Reading a nanobody interface on PaaI, swap by swap

A phenylalanine on a helix, with a tryptophan one turn away, is the landmark of this site on the aromatic compound degradation protein PaaI from Actinomycetota. The binder is a nanobody, and each candidate is compared with the best design so far, called the reference. Every structure and every effect on binding described here is a computer prediction, and none is measured.

The target sequence, possibly one domain of the protein, is: MDSTEQMYAAMPFTQVLGATAVRADRDEVRLRLEWTPERCTSGGLLHGGATLALADAAGGWAGFLNLPEGSSGTATTSSSTHFLRPVTGGAVEASARVLHAGRTAIVVVVDVTDDRGRLTARVTQSQAVL

The starting nanobody is: EVQLVESGGGLVQPGGSLTLSCAASGFTRPIYIMAWYRQAPGKKRELVAGIFRSGGAGYMDSVKGRFTISRDNAKNSVYLQMNSLRAEDTAVYYCAASTRRFLLDEEYFKYWGQGTLVTVSS

The two are predicted to dock like this:
């Protein structure tokens, strides 16, 4: 089973969103989402909610891969986003990395880039360890 | 003590069907993931299908459309309906369980049954 199929089974909303997995290991989770008319604002820009959904999935996966032994999972407790550049076509990739992994809390940073490598959004999330 | 007990294996002709069952007992935490693995002689053990507590399921490519995994969370049981069986499906089938969320990778399954043999031959 490939990483995208595993992601869909674990997080069914990622299939609804249309995200795909580029890579997933302890150092980085990278997910991709194509721009499509269905994923846009009325102005033809990739919807900020679609970007957030992609980043949340990447961040959650990254947190899980960095869980301490004996824990069962994570739950996001806060998320903060700066939208930096509109996306009008092509695709975006969300690259999630753990900034801090403690016994009770994980902090992840997710950088969302366009096809030219430009930063379109930055998301920081705190996650409780369960 | 934690136990996983498989049943339903046997001999079947190509094109036939079998239902495998696995009952889990002794768990004090929720079982988030249950899975079926299989190992044919001389081959690595491979994931056949996995199912999350939510019902989300994933399958290896060669069984998609032929096999269905399901679970009963109240009974802590997992099932594998195998249809349109082929000789290549011959293997020992293992039930596996994890109390961690998200990953179907073999290394995250701490609990394993002893296996049930499925033989598909004329």
């Amino acid at each position: 089973m490939d990483s995208t199929e595993q992601m869909y089974a674990a997080m069914p909303f990622t299939q609804v969103l249309g995200a795909t997995a580029v890579r997933a290991d302890r150092d980085e989770v990278r997910l991709r989402l194509e721009w499509t008319p269905e994923r846009c604002t009325s102005g033809g820009l990739l919807h900020g909610g679609a970007t957030l959904a992609l980043a949340d999935a990447a961040g959650g996966w990254a947190g899980f891969l960095n869980l301490p032994e004996g824990s069962s999972g994570t739950a996001t407790t806060s998320s903060s986003t700066h939208f930096l550049r509109p996306v009008t076509g092509g695709a975006v990739e969300a690259s999630a990395r753990v900034l801090h992994a403690g016994r009770t809390a994980i902090v992840v940073v997710v950088d969302v880039t366009d096809d030219r490598g430009r930063l379109t959004a930055r998301v920081t999330q705190s996650q409780a360890v369960l | 003590e934690v136990q996983l007990v498989e049943s339903g294996g046997g001999l079947v002709q190509p094109g036939g069907s079998l239902t495998l069952s696995c009952a889990a007992s002794g768990f004090t935490r929720p079982i988030y993931i249950m899975a079926w693995y299989r190992q044919a002689p001389g081959k690595k053990r491979e994931l056949v299908a996995g199912i999350f507590r939510s019902g989300g399921a994933g399958y290896m490519d060669s069984v998609k459309g032929r096999f269905t995994i399901s679970r009963d969370n109240a009974k802590n049981s997992v099932y594998l309906q195998m249809n349109s069986l082929r000789a290549e499906d011959t293997a020992v089938y293992y039930c596996a369980a994890s109390t961690r969320r998200f990953l179907l990778d073999e290394e995250y399954f701490k609990y394993w049954g002893q296996g049930t043999l499925v033989t598909v031959s004329s």

Numbering runs sequentially along each chain and follows no antibody scheme. At the start, binder residues Arg100 to Leu103 in CDR3 gather around that phenylalanine, target Phe64. Binder Phe52 in CDR2 rests on the target's N-terminal helix, where framework Lys64 forms a salt bridge with target Glu5. CDR1 reaches target Gly70 and Ser72.

The first candidate is Y32K, at a CDR1 tyrosine that lies against target Ser72. Predicted affinity decreases. The variant cannot be placed reliably on the target, so it is only a guess that a flexible, charged lysine replaces the flat ring poorly.

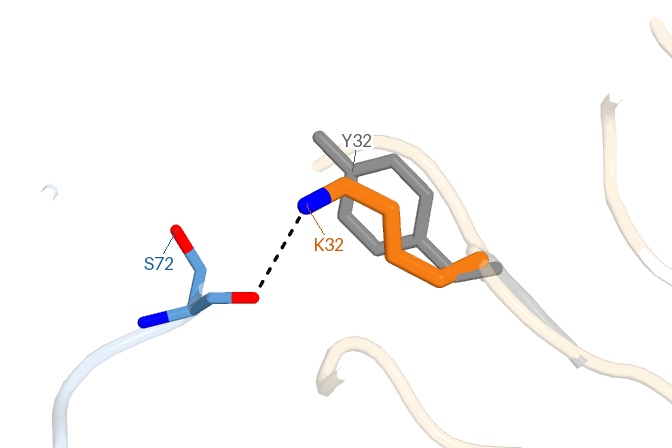
Y32K is shown beside target Ser72, with the old side chain gray, the new one orange and the target blue. In every panel, a dashed line is a polar contact in that particular model; the text counts only contacts that most of the models share.

G56L puts a branched hydrocarbon on a CDR2 glycine that just grazes target Ala9. This swap decreases predicted affinity and leaves the binding arrangement uncertain. There may be little room here, or the loop may need a backbone shape that glycine adopts most easily.

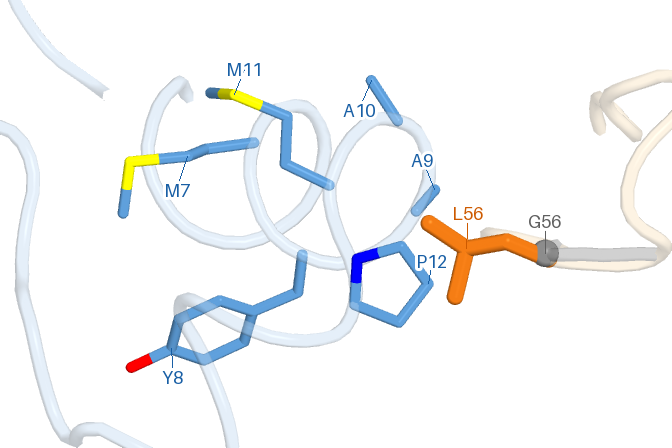
G56L is laid onto the reference's pose, near target Met7 to Pro12.

G56W offers a broad aromatic ring at the same glycine beside target Ala9. Again predicted affinity decreases, with no dependable structure to inspect. Either crowding or backbone strain would fit both swaps.

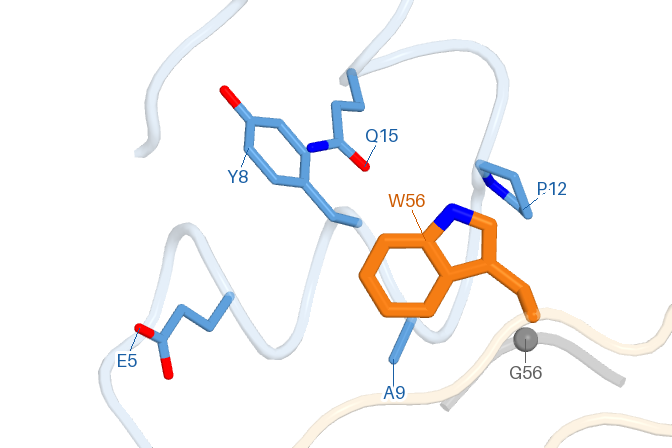
G56W is shown with target Glu5, Tyr8, Ala9, Pro12 and Gln15.

Y59L replaces a CDR2 tyrosine in marginal contact with target Met1. Predicted affinity is essentially unchanged, and the reference stays. Leucine brushes Met1 just as lightly, while binder Arg100 gains a hydrogen bond to the backbone of target Pro68 with no evident benefit. The ring at 59 seems dispensable.

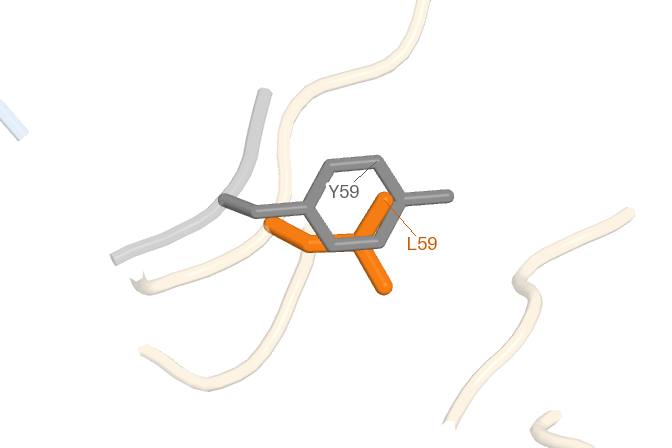
Y59L is shown with no target residue near enough to draw.

G56D+R101A puts an acid on the glycine near target Ala9 and trims a CDR3 arginine, which leans on target Phe64 and hydrogen bonds to Ser72 backbone to backbone. The pair decreases predicted affinity, and its placement is unreliable. Neither swap can be blamed individually, although the earlier results at 56 make the aspartate a suspect.

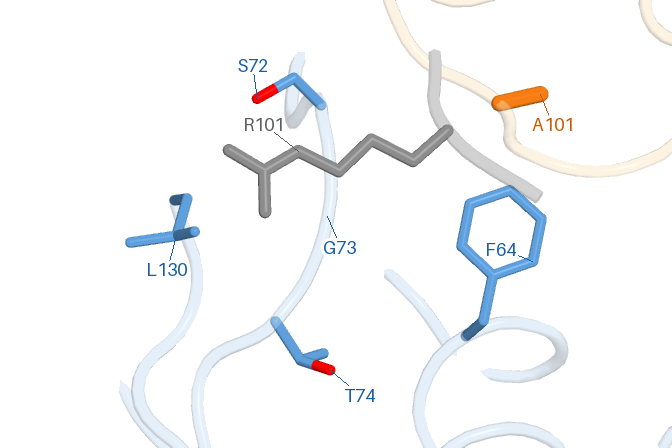
R101A is laid onto the reference's pose, with target Phe64, Ser72, Gly73, Thr74 and Leu130.

G58R changes another CDR2 glycine, one that skims target Met1 and Ala9. Predicted affinity decreases. No trustworthy complex emerges, so the cause is unclear, though a long cation may be costly to confine against this surface.

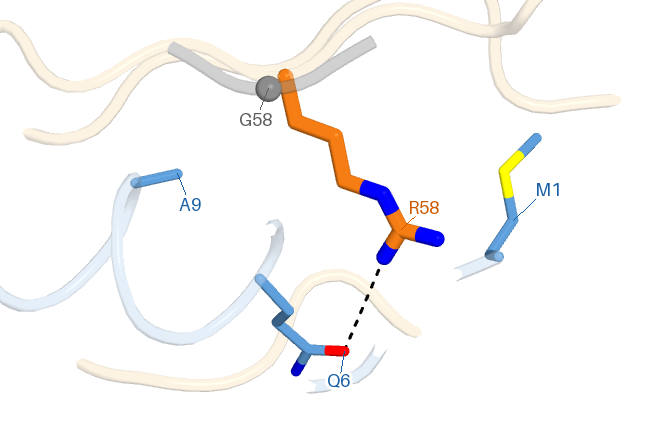
G58R is shown with target Met1, Gln6 and Ala9.

S54T adds a methyl group to a CDR2 serine that has no lasting contact with the target. Predicted affinity increases, and this candidate becomes the reference. Thr54 makes no steady contact either. Binder Arg100 leaves target Phe64 and bonds to the Pro68 backbone, while binder Leu104 loses its backbone hydrogen bond to target Gln6. The Pro68 bond also appears with the neutral Y59L, so the contacts do not explain the gain. Perhaps the branched threonine steadies the loop.

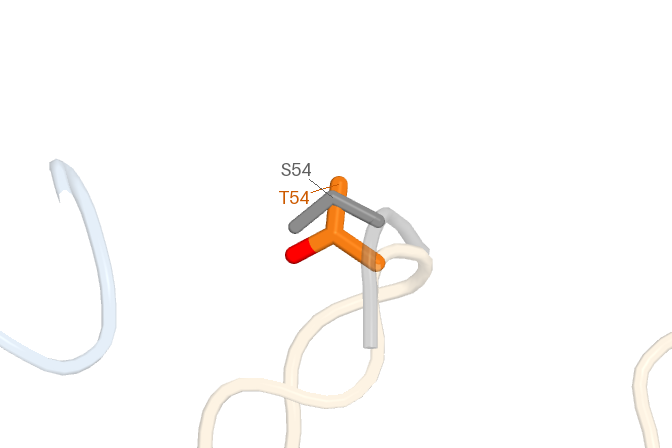
S54T is shown with no target residue within drawing range.

G58Y returns to the glycine that lightly meets target Met1 and Ala9. Predicted affinity increases greatly, and Tyr58 joins Thr54 in the reference. The tyrosine lies against target Met1, Glu5 and Gln6 and hydrogen bonds to the backbone of Asp2. Binder Arg100 meanwhile moves its hydrogen bond from the backbone of target Pro68 to that of Phe64. A rigid ring with a polar tip probably covers the start of the helix in a way that neither glycine nor arginine can. One unfavorable swap is thus too little to rule out a position.

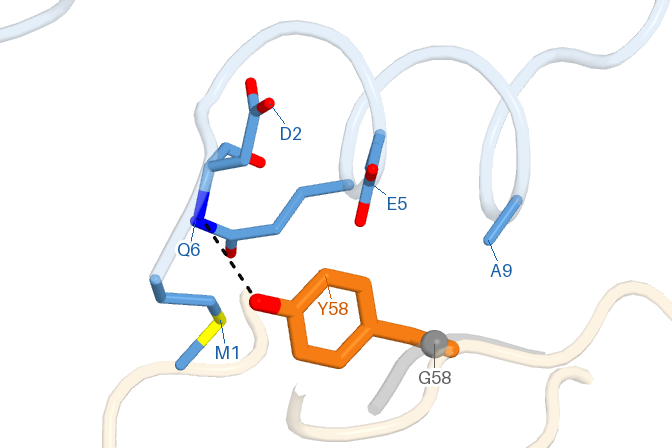
G58Y is shown with target Met1, Asp2, Glu5, Gln6 and Ala9.

D105P alters a CDR3 aspartate that only brushes target Met1. The result is a large decrease in predicted affinity. Proline has no stable contact, and binder Leu103 comes off target Leu65. Binder Tyr58 gains contact with target Ala9, but it and Arg100 lose their hydrogen bonds to the target backbone. Proline restricts the main chain and lacks an amide hydrogen, so it plausibly distorts the loop even from the rim of the interface.

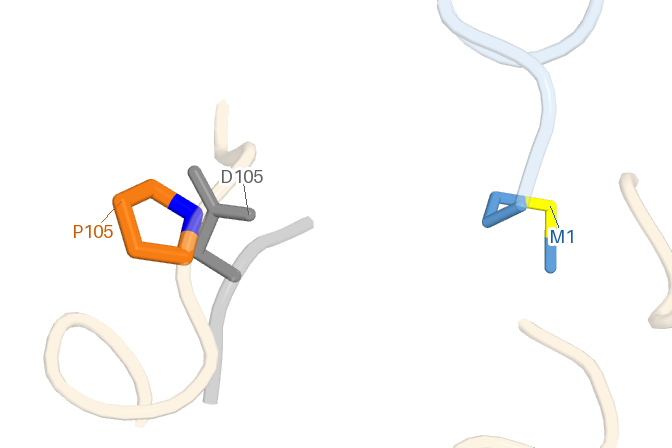
D105P is shown beside target Met1.

F52Y+R101M adds a hydroxyl to the ring resting on target Ala9 and Ala10 and replaces the arginine against Phe64, which in this reference bonds to the backbones of target Ser72 and Thr74. Predicted affinity increases, and both swaps are carried forward. Tyr52 covers the same alanines. Met101 gives up the Thr74 bond, keeps the Phe64 contact and the Ser72 pairing, and also touches target Gly73. The backbone of binder Thr99 now bonds to Ser72, while binder Arg29 loses its bond to target Gly70. An uncharged chain may suit the surface beside Phe64, but the credit cannot be divided between the swaps.

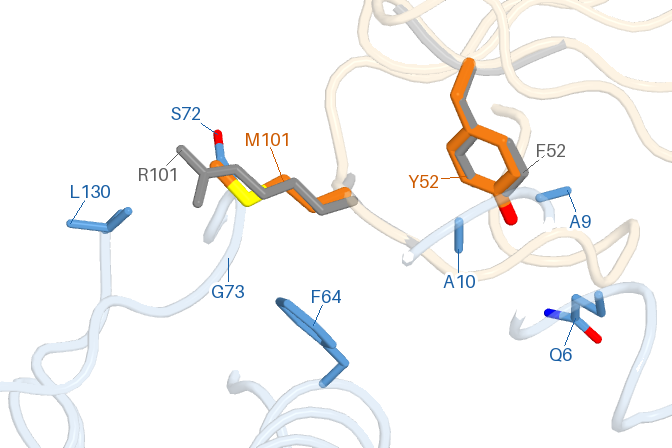
F52Y+R101M is shown with target Gln6, Ala9, Ala10, Phe64, Ser72, Gly73 and Leu130.

Y52F+L104F removes that hydroxyl over target Ala9 and Ala10 and enlarges a CDR3 leucine nestled against target Met1 and Gln6. Predicted affinity decreases sharply. Phe52 still covers the alanines, but Phe104 keeps only Gln6, and binder Tyr58, Thr99 and Arg100 all lose hydrogen bonds to the target. A bulkier residue at 104 may shift how the nanobody sits, though the missing hydroxyl could also contribute.

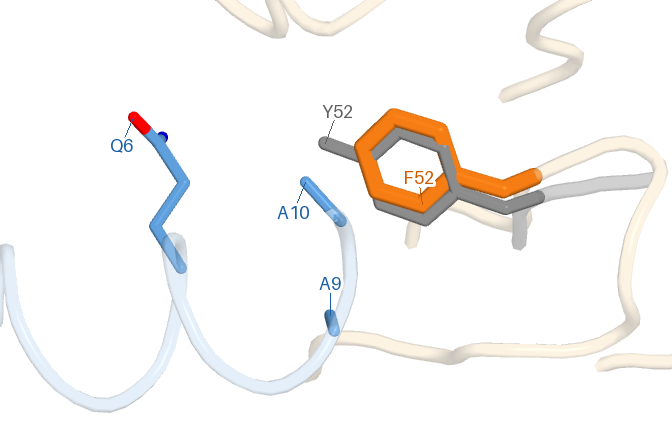
Y52F is shown with target Gln6, Ala9 and Ala10.

F102N puts a small amide in place of the CDR3 ring that sits among target Ala10, Met11, Trp61 and Phe64. A steep decrease in predicted affinity follows. Asn102 merely grazes Phe64. Binder Leu103 moves from Phe64 to target Gln6 and Trp61, Leu104 regains its backbone bond to Gln6, and Thr99 loses its bond to target Ser72. The hydrophobic pocket between the helices apparently needs a large nonpolar occupant, and the rearrangement does not compensate.

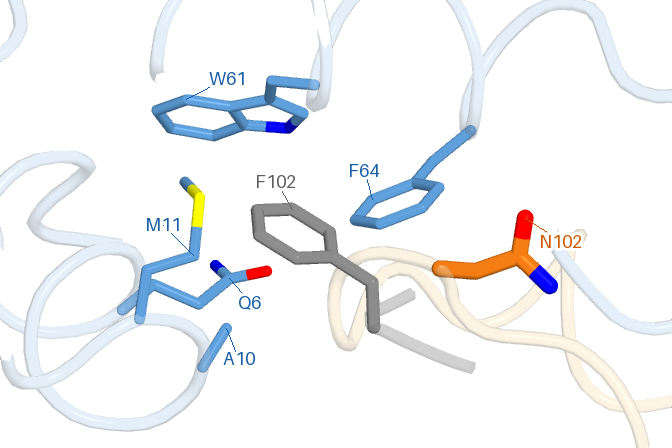
F102N is shown with target Gln6, Ala10, Met11, Trp61 and Phe64.

Y52F+Y58F takes the hydroxyls from the tyrosine over target Ala9 and Ala10 and from the one that contacts Met1, Glu5 and Gln6 and bonds to Asp2. Predicted affinity decreases greatly. Phe52 keeps its partners, whereas Phe58 lies on Met1 and Ala9 without the Asp2 bond. Binder Arg100 also switches its hydrogen bond from the backbone of target Phe64 to that of Leu67. The hydroxyl at 58 may hold its ring in place, but this pair does not isolate it.

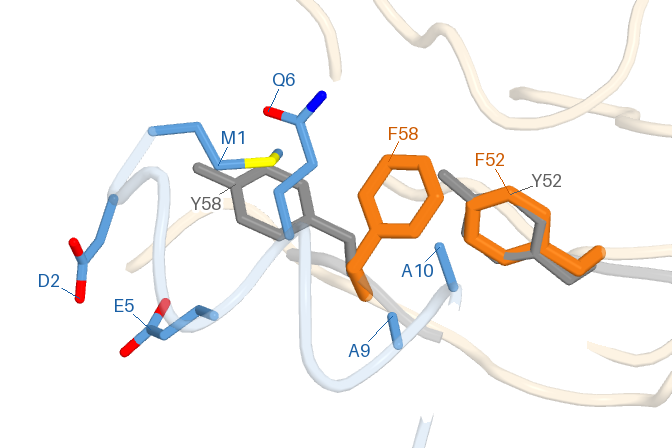
Y52F+Y58F is shown with target Met1, Asp2, Glu5, Gln6, Ala9 and Ala10.

Y58S keeps a hydroxyl but drops the ring from the residue spanning target Met1, Asp2, Glu5 and Gln6. Here too predicted affinity decreases by a wide margin. Serine reaches only Met1. This single swap confirms the importance of Tyr58 in the model and suggests that a hydroxyl is of little use without the ring's reach and surface.

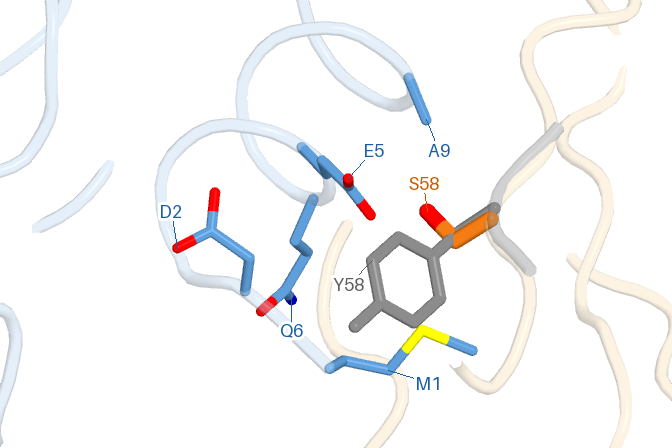
Y58S is shown with target Met1, Asp2, Glu5, Gln6 and Ala9.

L103I exchanges the CDR3 leucine on target Phe64 and Leu65 for its isomer. Predicted affinity decreases sharply. Ile103 loses both contacts and instead bonds through its backbone to target Gln6. Binder Tyr58 slips from target Asp2 and Glu5 toward Ala9, and Thr99 loses its bond to target Ser72. With hydrophobicity so similar, shape is the likely cause: isoleucine branches closer to the backbone.

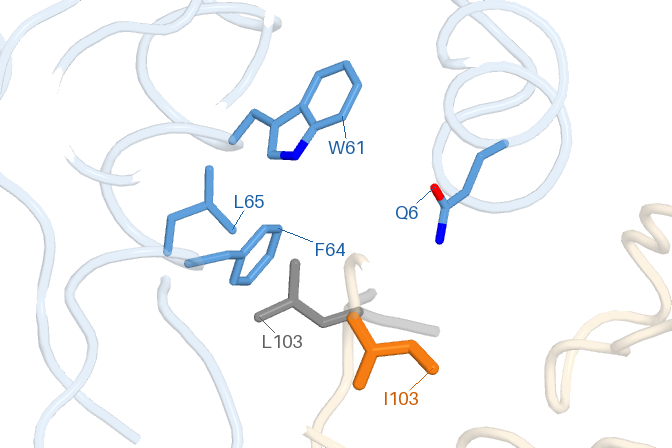
L103I is shown with target Gln6, Trp61, Phe64 and Leu65.

L103D puts a carboxylate where the same leucine meets target Phe64 and Leu65. The decrease in predicted affinity is again large. Aspartate makes only glancing contact with Gln6 and Leu65, although binder Arg29 recovers its bond to the backbone of target Gly70. Aspartate branches where leucine does, but its charge is probably costly to bury, so this position appears to need both shape and hydrophobicity.

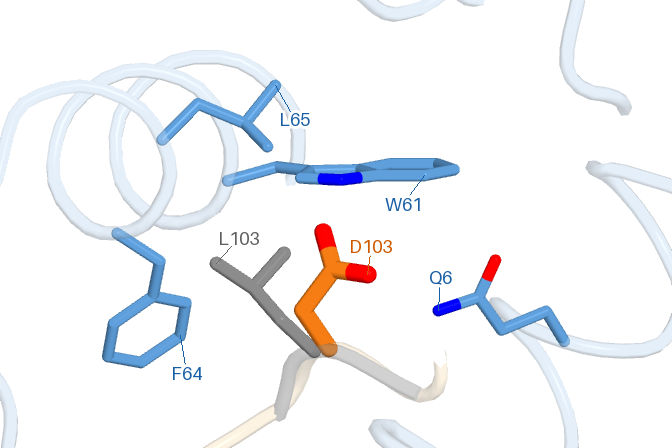
L103D is shown with target Gln6, Trp61, Phe64 and Leu65.

R29Q neutralizes a CDR1 arginine that, in the current reference, hydrogen bonds to target Ser72. Predicted affinity holds about level, and the swap is not kept. Gln29 has no persistent contact, and the bond from binder Thr99 to Ser72 disappears as well. These hydrogen bonds seem to contribute little, perhaps because water readily replaces them.

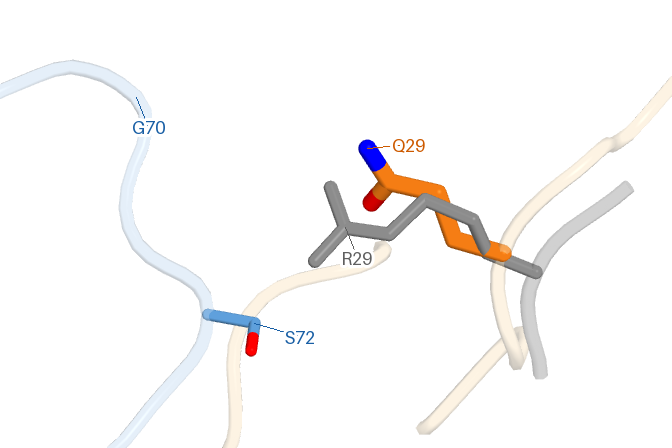
R29Q is shown with target Gly70 and Ser72.

Y59Q changes the CDR2 tyrosine next to Tyr58, by now without any steady target contact. Predicted affinity decreases. Gln59 also stays clear of the target, but binder Tyr58 loses its bond to target Asp2, while Arg100 gains one to the backbone of target Leu67. Since leucine is tolerated in the starting design, a hydrophobic residue at 59 may help position its neighbor.

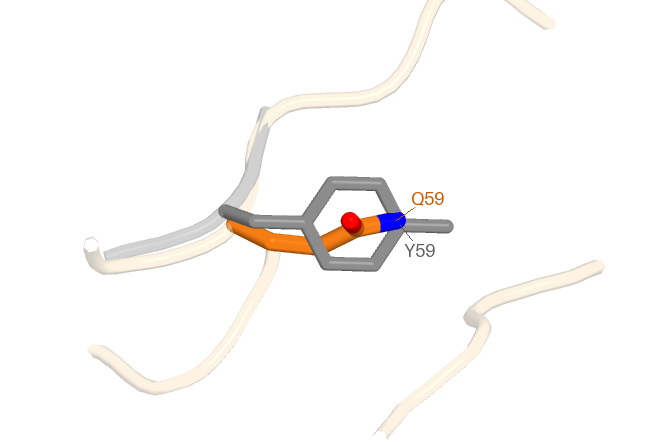
Y59Q is shown with no target residue close enough to draw.

The best design overall is F52Y+S54T+G58Y+R101M, with a confidently modelled interface and a large increase in predicted affinity over the start. Its sequence is: EVQLVESGGGLVQPGGSLTLSCAASGFTRPIYIMAWYRQAPGKKRELVAGIYRTGGAYYMDSVKGRFTISRDNAKNSVYLQMNSLRAEDTAVYYCAASTRMFLLDEEYFKYWGQGTLVTVSS

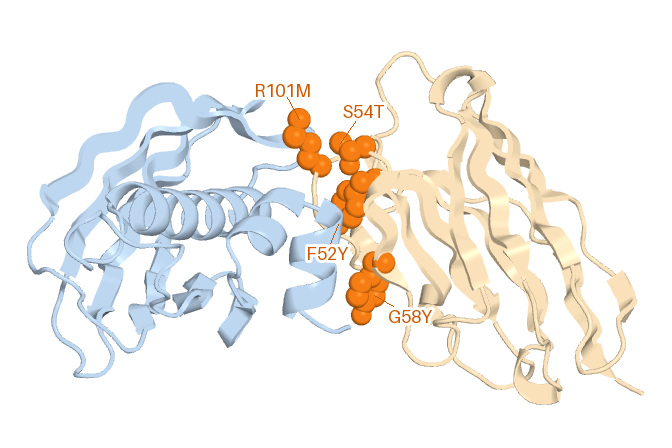
The whole final complex is shown with the target pale blue, the binder pale orange and the side chains that differ from the start as orange spheres.

The predictions favor a binder that covers the hydrophobic surface around target Phe64. That means a large nonpolar ring at binder position 102, reaching target Ala10, Met11 and Trp61, and leucine at 103 against Phe64 and Leu65. At the target's N-terminus they favor tyrosine at binder position 58, whose bond to the Asp2 backbone is missing from many candidates with lower predicted affinity. In supporting roles they favor Thr54, Tyr52 together with Met101 and its backbone pairing with target Ser72, probably leucine at 104, and a hydrophobic residue at 59. Binder position 29 looks more forgiving.

The predictions argue against replacing binder Gly56, and against lysine at 32, arginine or serine at 58, a small polar residue at 102, charge or branching next to the backbone at 103, and proline at 105.